# Mutating a minibinder against a DUF2380 domain-containing protein

The target was a DUF2380 domain-containing protein from Pseudomonadota.

Target sequence: MATGPALADDHQVAVFGFELIDSSLEGSMMGKDEAQQARLARMAPQLREAIADLGGYEIVDVARVQPKADASNLQSCGNCALTFAREVGADIAVVGTVQKVSNLILNINAYAFDVETGKPLARGSADIRSNTDESWERGLRYLFKNTLMKQLEAAR

Starting binder sequence: SRFMELLRKYKELGDTIAVENVLSVAPILEALAKKYESEEAREEWLVQAAKEMYEEYKDIKRRLTGEEGGENANQ

Computed backbone of the complex, before any changes:
Amino acid sequence: MATGPALADDHQVAVFGFELIDSSLEGSMMGKDEAQQARLARMAPQLREAIADLGGYEIVDVARVQPKADASNLQSCGNCALTFAREVGADIAVVGTVQKVSNLILNINAYAFDVETGKPLARGSADIRSNTDESWERGLRYLFKNTLMKQLEAAR
Amino acid sequence: SRFMELLRKYKELGDTIAVENVLSVAPILEALAKKYESEEAREEWLVQAAKEMYEEYKDIKRRLTGEEGGENANQ
Repeated sequence: MATGPALADDHQVAVFGFELIDSSLEGSMMGKDEAQQARLARMAPQLREAIADLGGYEIVDVARVQPKADASNLQSCGNCALTFAREVGADIAVVGTVQKVSNLILNINAYAFDVETGKPLARGSADIRSNTDESWERGLRYLFKNTLMKQLEAAR
Repeated sequence: SRFMELLRKYKELGDTIAVENVLSVAPILEALAKKYESEEAREEWLVQAAKEMYEEYKDIKRRLTGEEGGENANQ
């Protein structure tokens, strides 16, 4: 008898660390912003928790592929996120960015793909108007609830 | 356009870095403005965005040069 686990019915989701696209004058002239880097680092964990709370999704650990993802610029690598997600046994890959134009003009983006087919399952975007812990957290929550959650549920 | 008129004014003031900064991200700003359906609302948003970026540029310049510039409230 094969081990026919209930886990085989859940979608296995890889959520990669968010990438910052910093086009701001502050970013080019003022050096690293540690608080901003911490905000970026919290985004994938927040999104993982939100997806797991839906039920029917299992979050897979991306730690062994995350260094390759960090080296690859997931926004331009021609499906390498799908390759990395397959390596960790995911059937859904999620990637995201924060685009910073200024401390008052930022934009959060997230995309989900079917790993086997490469087809987009969901995309979401949220504009945020301040560069604070609260605005990033609320912006991602808004993006999830109003775009990704609905599209992922519709794709089931 | 009002957006381009504003940038010309900043250029005449000698703030070339600020103008180049706004122009470098203009396609991003235009994409963000598309959530407004009216051309007037999109233009108004772009003008406000450029003004906010210009104020940030002035703040950065003051911080890097150690100046509290003439426009500063330290009069």

All structures and effects on binding here are predictions, judged from how a structure model rated each interface, and none was measured.

## Design 1: L13K, A26L

Binder L13, in helix 1, and A26, in helix 2, made no steady contact with the target. With both mutated, the design ranked higher than the starting binder and became the baseline. Neither new side chain contacted the target steadily, so the contacts do not explain the gain.

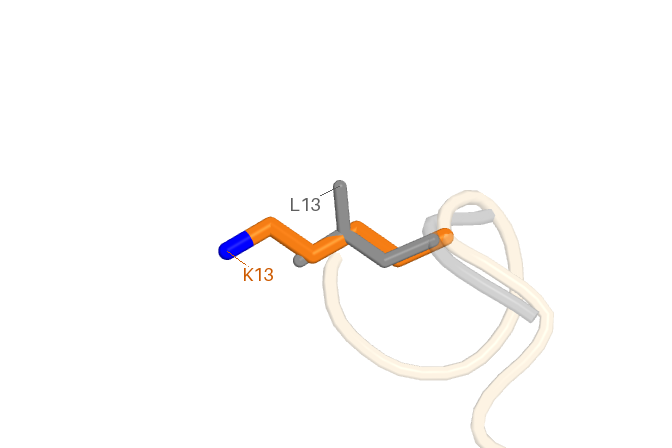
L13K, with no target residue near enough to draw; close-ups show old side chains in gray, new ones in orange and target residues in blue. Only one of the repeated predictions is pictured each time, with dashes for its possible hydrogen bonds; some don't hold up in repeat predictions, and the text doesn't count them.

## Design 2: L32M, A49V

Binder L32, in helix 2, rested against target N107, while A49, in helix 3, grazed target I105. The pair ranked lower and was dropped. Both new side chains lay against I105, and position 32 lost N107. Flexible methionine may have fitted this strand surface less well, though the bulkier valine could also have been responsible.

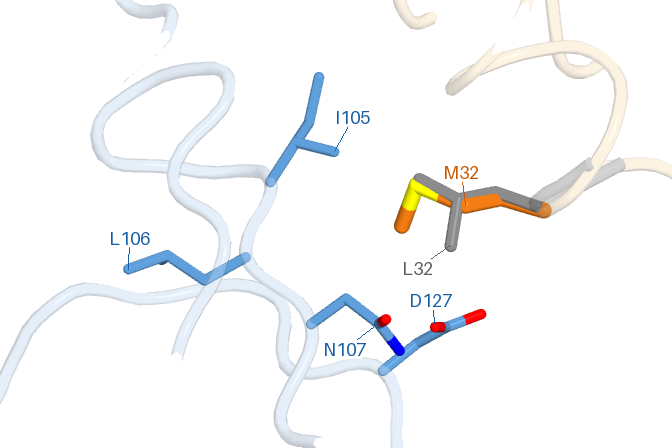
L32M beside target I105, L106, N107 and D127.

## Design 3: M53F, R63A

In helix 3, binder M53 covered target V101 and I105, and R63 lightly touched target E26 and M30. This design ranked far lower, with no reliable placement on the target. A rigid ring may have been too bulky at 53, while alanine removed a positive charge near E26.

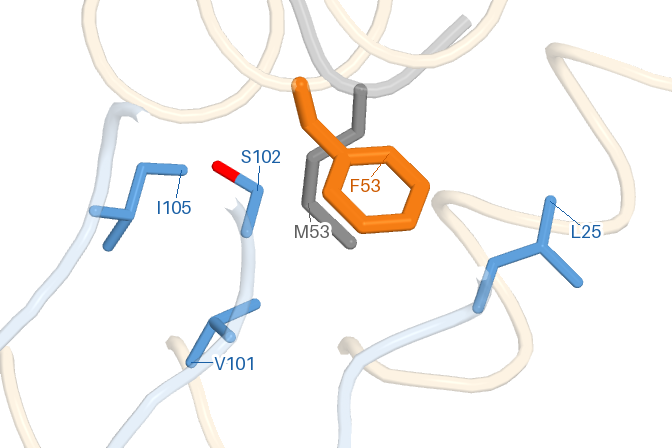
M53F with target L25, V101, S102 and I105.

## Design 4: I28V, A49Y, Y57M

Binder I28, in helix 2, contacted target Q99 and V101. A49 skimmed target I105, and Y57, in helix 3, leaned on target L25. The ranking fell far below the baseline, and the binding position became uncertain. Smaller side chains at 28 and 57 may have loosened the fit, or tyrosine may not have suited 49.

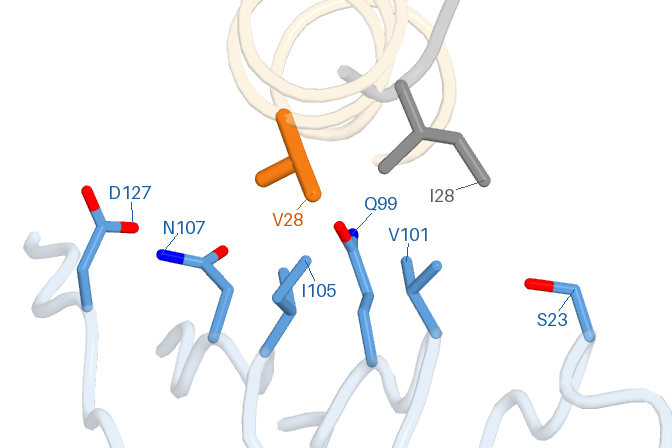
I28V with nearby target residues, including Q99, V101 and I105.

## Design 5: E56D, Y57E, R63I

Binder E56, in helix 3, contacted target S102 and hydrogen-bonded to the backbone of target N103, despite the like charge of target E26 nearby. Y57 met target L25, and R63 brushed E26 and M30. Together the mutations ranked far lower and gave no dependable complex. Shorter aspartate may have missed N103, and the helix became more negative near an acidic target residue.

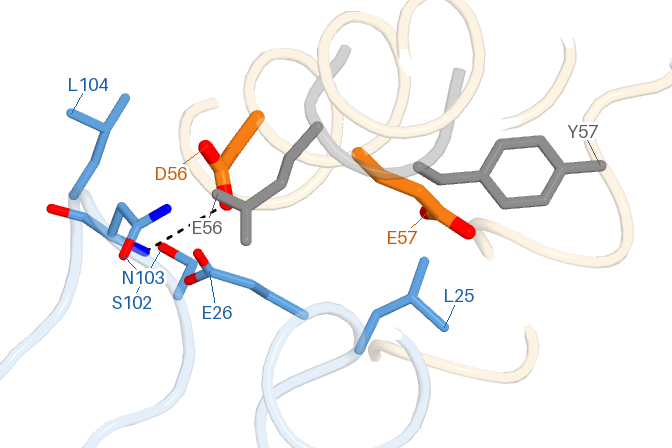
E56D and Y57E with target L25, E26, S102, N103 and L104.

## Design 6: I17M, L29M, Y57P

Binder I17, in helix 2, and Y57 both touched target L25, while binder L29, also in helix 2, met target I105. The result ranked far lower, its docking unresolved. Proline lacks the backbone hydrogen that a helix needs and is a natural suspect, but the methionines were not tested separately.

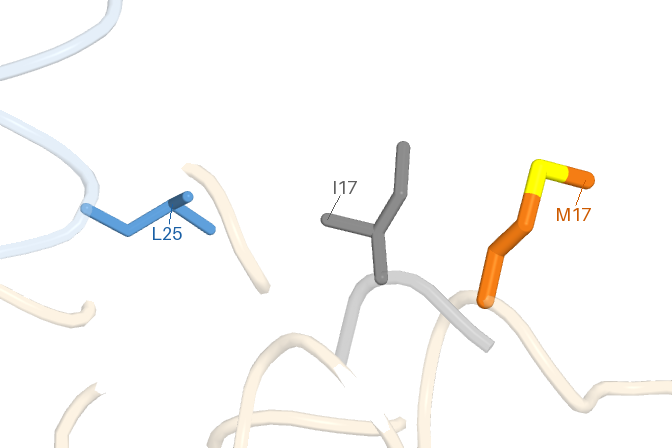
I17M near target L25, overlaid on the baseline pose.

## Design 7: K35N, M53Y

Binder K35, in helix 2, formed a salt bridge with target D127, and M53 lay over target V101 and I105. Far lower in the ranking, this design could not be placed with confidence. Asparagine cannot make a salt bridge, and tyrosine, like phenylalanine earlier, may have crowded position 53.

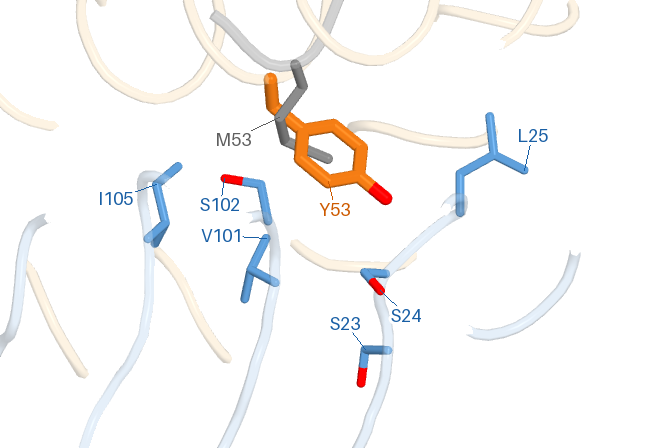
M53Y with nearby target residues, including L25, V101 and I105.

## Design 8: L29F, L32W, L64I

Binder L29 contacted target I105, L32 contacted target N107, and L64, in helix 3, lay against target M29 and M30. The combination ranked far lower, without a trustworthy arrangement of the chains. Two large rings one helical turn apart may have overfilled the space along the target's strand.

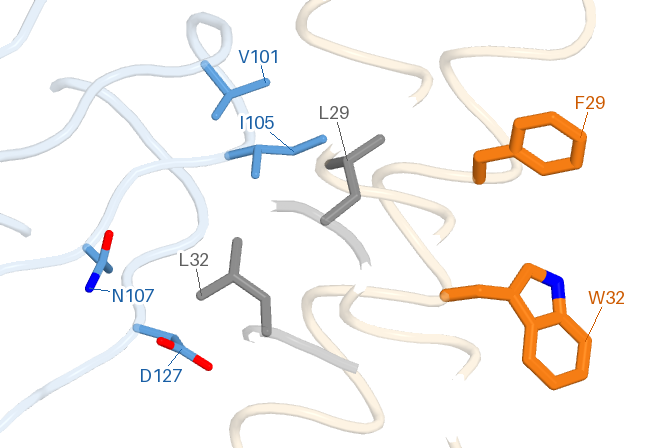
L32W and L29F near target V101, I105, N107 and D127, overlaid on the baseline pose.

## Design 9: K35L, A49S

Binder K35 paired with target D127, and A49 sat at the edge of target I105. This variant ranked far lower and had no well-defined docking. Leucine offered the aspartate no positive charge, while serine put a polar group beside a hydrophobic residue; either could have mattered.

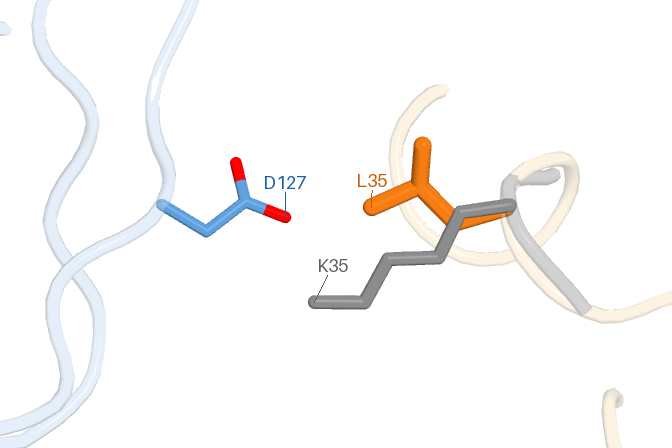
K35L near target D127, overlaid on the baseline pose.

## Design 10: V25I, I28L, R63K

Binder V25, in helix 2, touched target V101, which I28 contacted along with target Q99. R63 lay loosely by target E26 and M30. The design ranked far lower, and its orientation was uncertain. All three mutations preserved chemical class, suggesting that exact shape mattered, perhaps around V101.

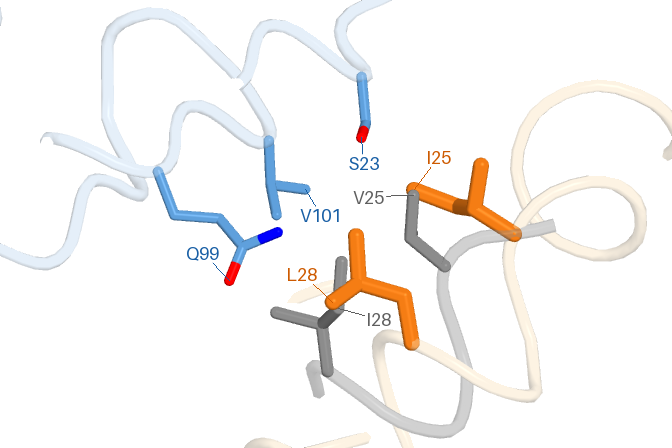
I28L and V25I with target S23, Q99 and V101.

## Design 11: K35H, R63Q

These mutations replaced binder K35, the partner of target D127, and R63, which grazed target E26 and M30. They ranked far lower. H35 made a hydrogen bond to D127 in place of the salt bridge, and Q63 kept only a faint contact with M30. Mostly neutral side chains probably complemented these acidic sites less well.

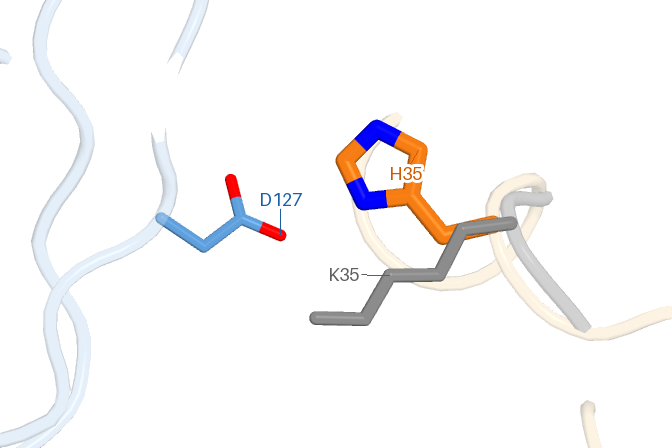
K35H with target D127.

## Design 12: V25W, R63Y

Binder V25 sat against target V101, and R63 was in light contact with target E26 and M30. With aromatics at both positions, the design ranked far lower and found no convincing placement. Tryptophan may not have fitted the space valine occupied, and tyrosine removed the charge near E26.

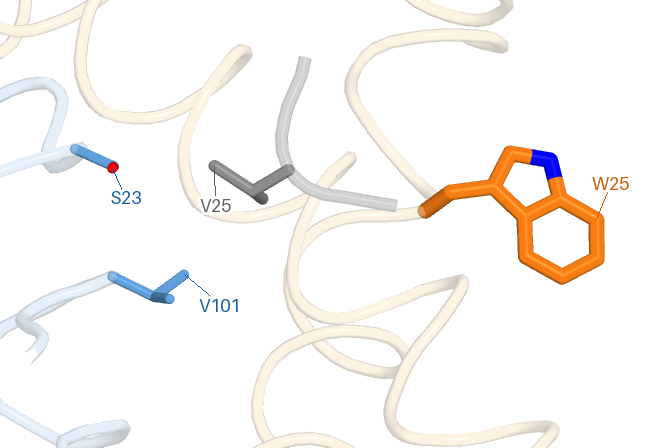
V25W near target S23 and V101, overlaid on the baseline pose.

## Design 13: K13L, V25T, I28E

Binder K13, which had no steady target contact, reverted to leucine. V25 and I28 had shared target V101, with I28 also meeting Q99. The outcome was a far lower ranking. T25 and E28 only skimmed these residues and target S23, although binder W45 gained contact with target I105, and binder I60 with target M30. Polar groups probably covered hydrophobic V101 poorly, but the reversion may also have contributed.

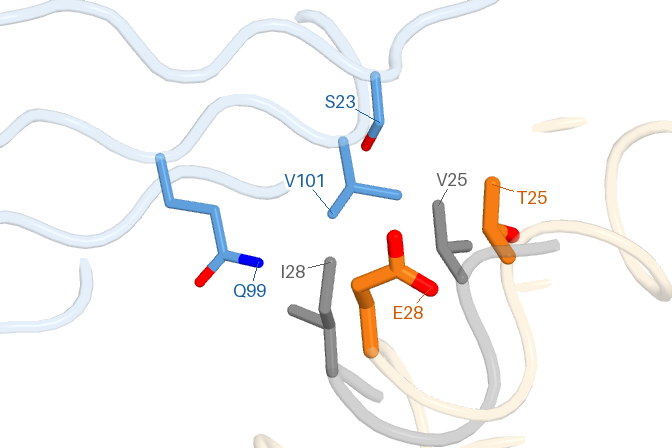
I28E and V25T with target S23, Q99 and V101.

## Design 14: N21Y, I28R, K35Y

Along helix 2, binder N21 touched target L25, I28 met target Q99 and V101, and K35 bridged to target D127. This set ranked far lower, leaving the complex poorly defined. Plausible costs included a charge beside V101, a lost salt bridge and extra bulk at 21.

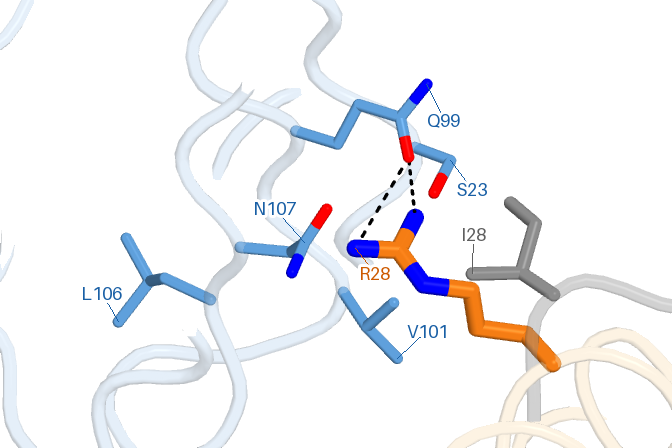
I28R with nearby target residues, including Q99, V101 and N107.

## Design 15: A18L, L23R, E52I

Binder A18 and L23, in helix 2, had no steady target contacts, while E52, in helix 3, lay against target L104. The design ranked higher and became the new baseline.

I52 contacted both L104 and target I105, L18 brushed target L25, and R23 made no steady contact. Binder N21 gained a hydrogen bond to the backbone of target S23. Meanwhile, binder I28 lost target V101, and binder L29 and M53 lost I105. Isoleucine plausibly suited the hydrophobic L104 and I105 better than glutamate, though its share of the gain was not isolated.

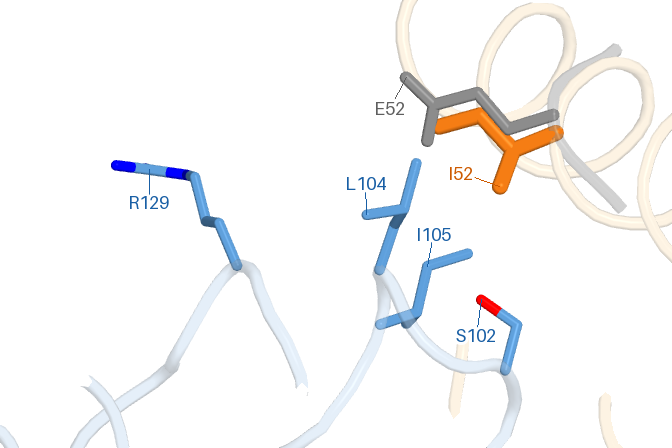
E52I with target S102, L104, I105 and R129.

## Design 16: L32F, M53I

In the new baseline, binder L32 touched target N107 and M53 touched target V101. Mutating both ranked higher again, and this design was carried forward as the baseline.

F32 spread across target I105, L106, N107 and D127, while I53 kept V101. Binder I28 regained V101, binder L29 regained I105, and binder Y57 added target M29. A flat phenyl ring may have covered the strands better than methionine, with less bulk than tryptophan. Compact isoleucine may have fitted 53 where aromatics did not. The credit belongs to the pair.

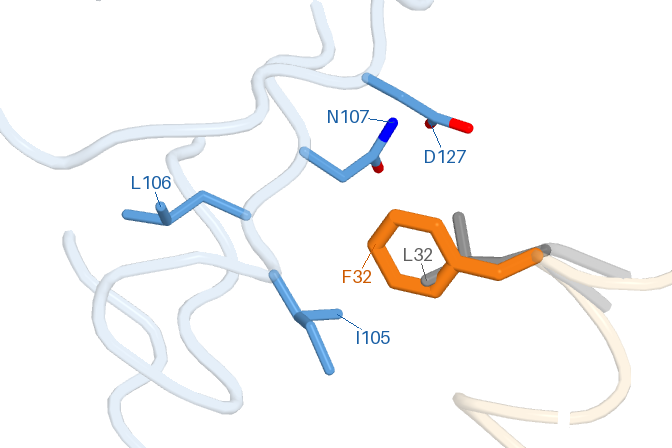
L32F with target I105, L106, N107 and D127.

## Design 17: E56N, I60K

Binder E56 contacted target S102 and hydrogen-bonded to both the backbone and side chain of target N103, close to E26. Binder I60, in helix 3, nestled among target L25, E26, M29 and M30. The double mutant ranked far lower, with no secure placement. Asparagine may have been too short to preserve the hydrogen bonds, and lysine brought charge into a largely hydrophobic patch.

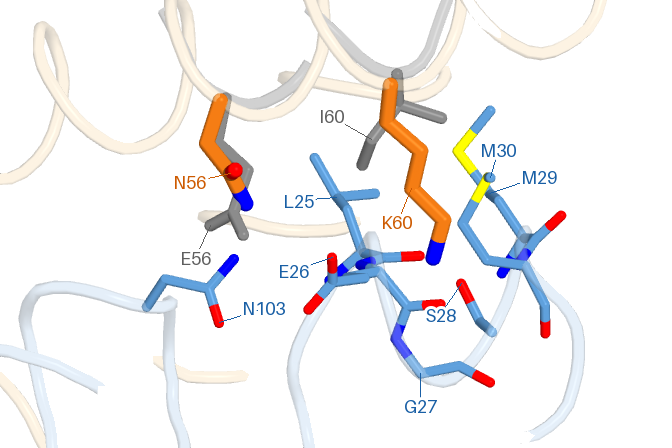
I60K and E56N near target L25, E26, M29, M30 and N103, overlaid on the baseline pose.

## Design 18: A49K, I60R

Binder A49 grazed target I105, and I60 covered target L25, E26, M29 and M30. Here the ranking was far lower and the docking unreliable. Any attraction between arginine and E26 may have been outweighed by the loss of hydrophobic packing, and lysine added another charge near I105.

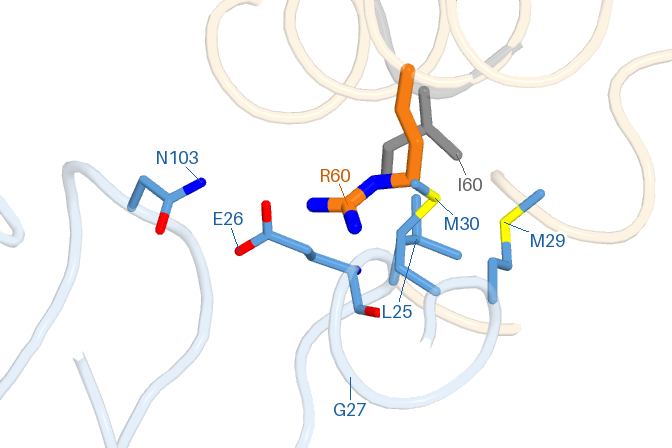
I60R near target L25, E26, M29 and M30, overlaid on the baseline pose.

## Design 19: Y36T, A49F, E56S

Binder Y36, in a loop, had no steady target contact. A49 skimmed target I105, and E56 hydrogen-bonded to target N103. This design ranked far lower, and no credible complex emerged. Serine removed the like charge near target E26 but probably could not reach N103; the other two mutations may also have hurt.

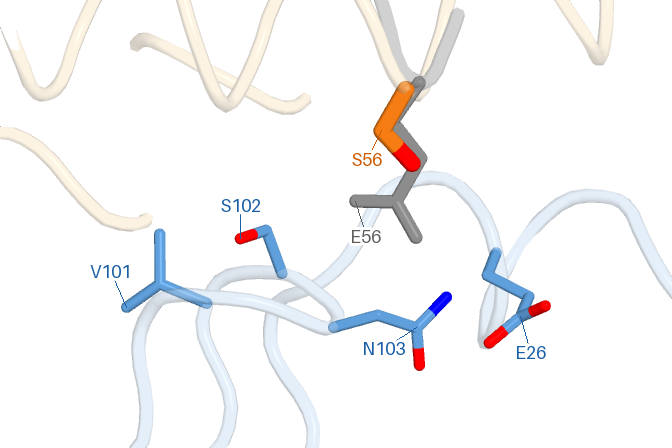
E56S near target E26, V101, S102 and N103, overlaid on the baseline pose.

## What the target wants from a binder

Design 16 was the best overall, carrying L13K, A18L, L23R, A26L, L32F, E52I and M53I. It ranked far higher than the starting binder, with a confidently predicted interface.

Final binder sequence: SRFMELLRKYKEKGDTILVENVRSVLPILEAFAKKYESEEAREEWLVQAAKIIYEEYKDIKRRLTGEEGGENANQ

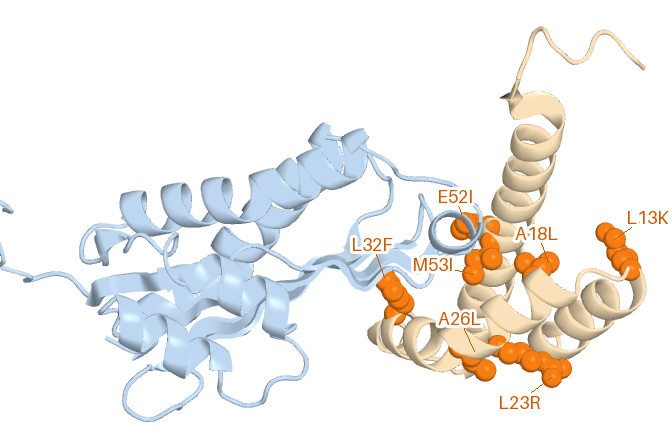
The final complex, with the target in pale blue, the binder in pale orange and side chains that differ from the start as orange spheres.

The predictions favored close hydrophobic packing from binder helices 2 and 3. On the target's strands, binder V25, I28 and I53 covered V101, while binder L29, F32 and I52 covered I105, with I52 also meeting target L104. Aliphatic side chains suited most of these positions, and phenylalanine suited 32. The target's helical patch around L25, M29 and M30 was covered by the nonpolar surfaces of binder Y57, I60 and L64.

The favored polar contacts were salt bridges from binder K35 to target D127 and from binder R63 to target E26, plus hydrogen bonds from binder E56 to target N103 and from binder N21 to the backbone of target S23.

Because mutations always came in groups, the cautions for single positions remain inferences. The predictions argued against aromatics at binder 25 and 53, charges at 28 and 60, proline at 57, shorter side chains at 56, and replacing K35 or R63. Every design that changed binder A49 also ranked lower, so they favored leaving it as alanine.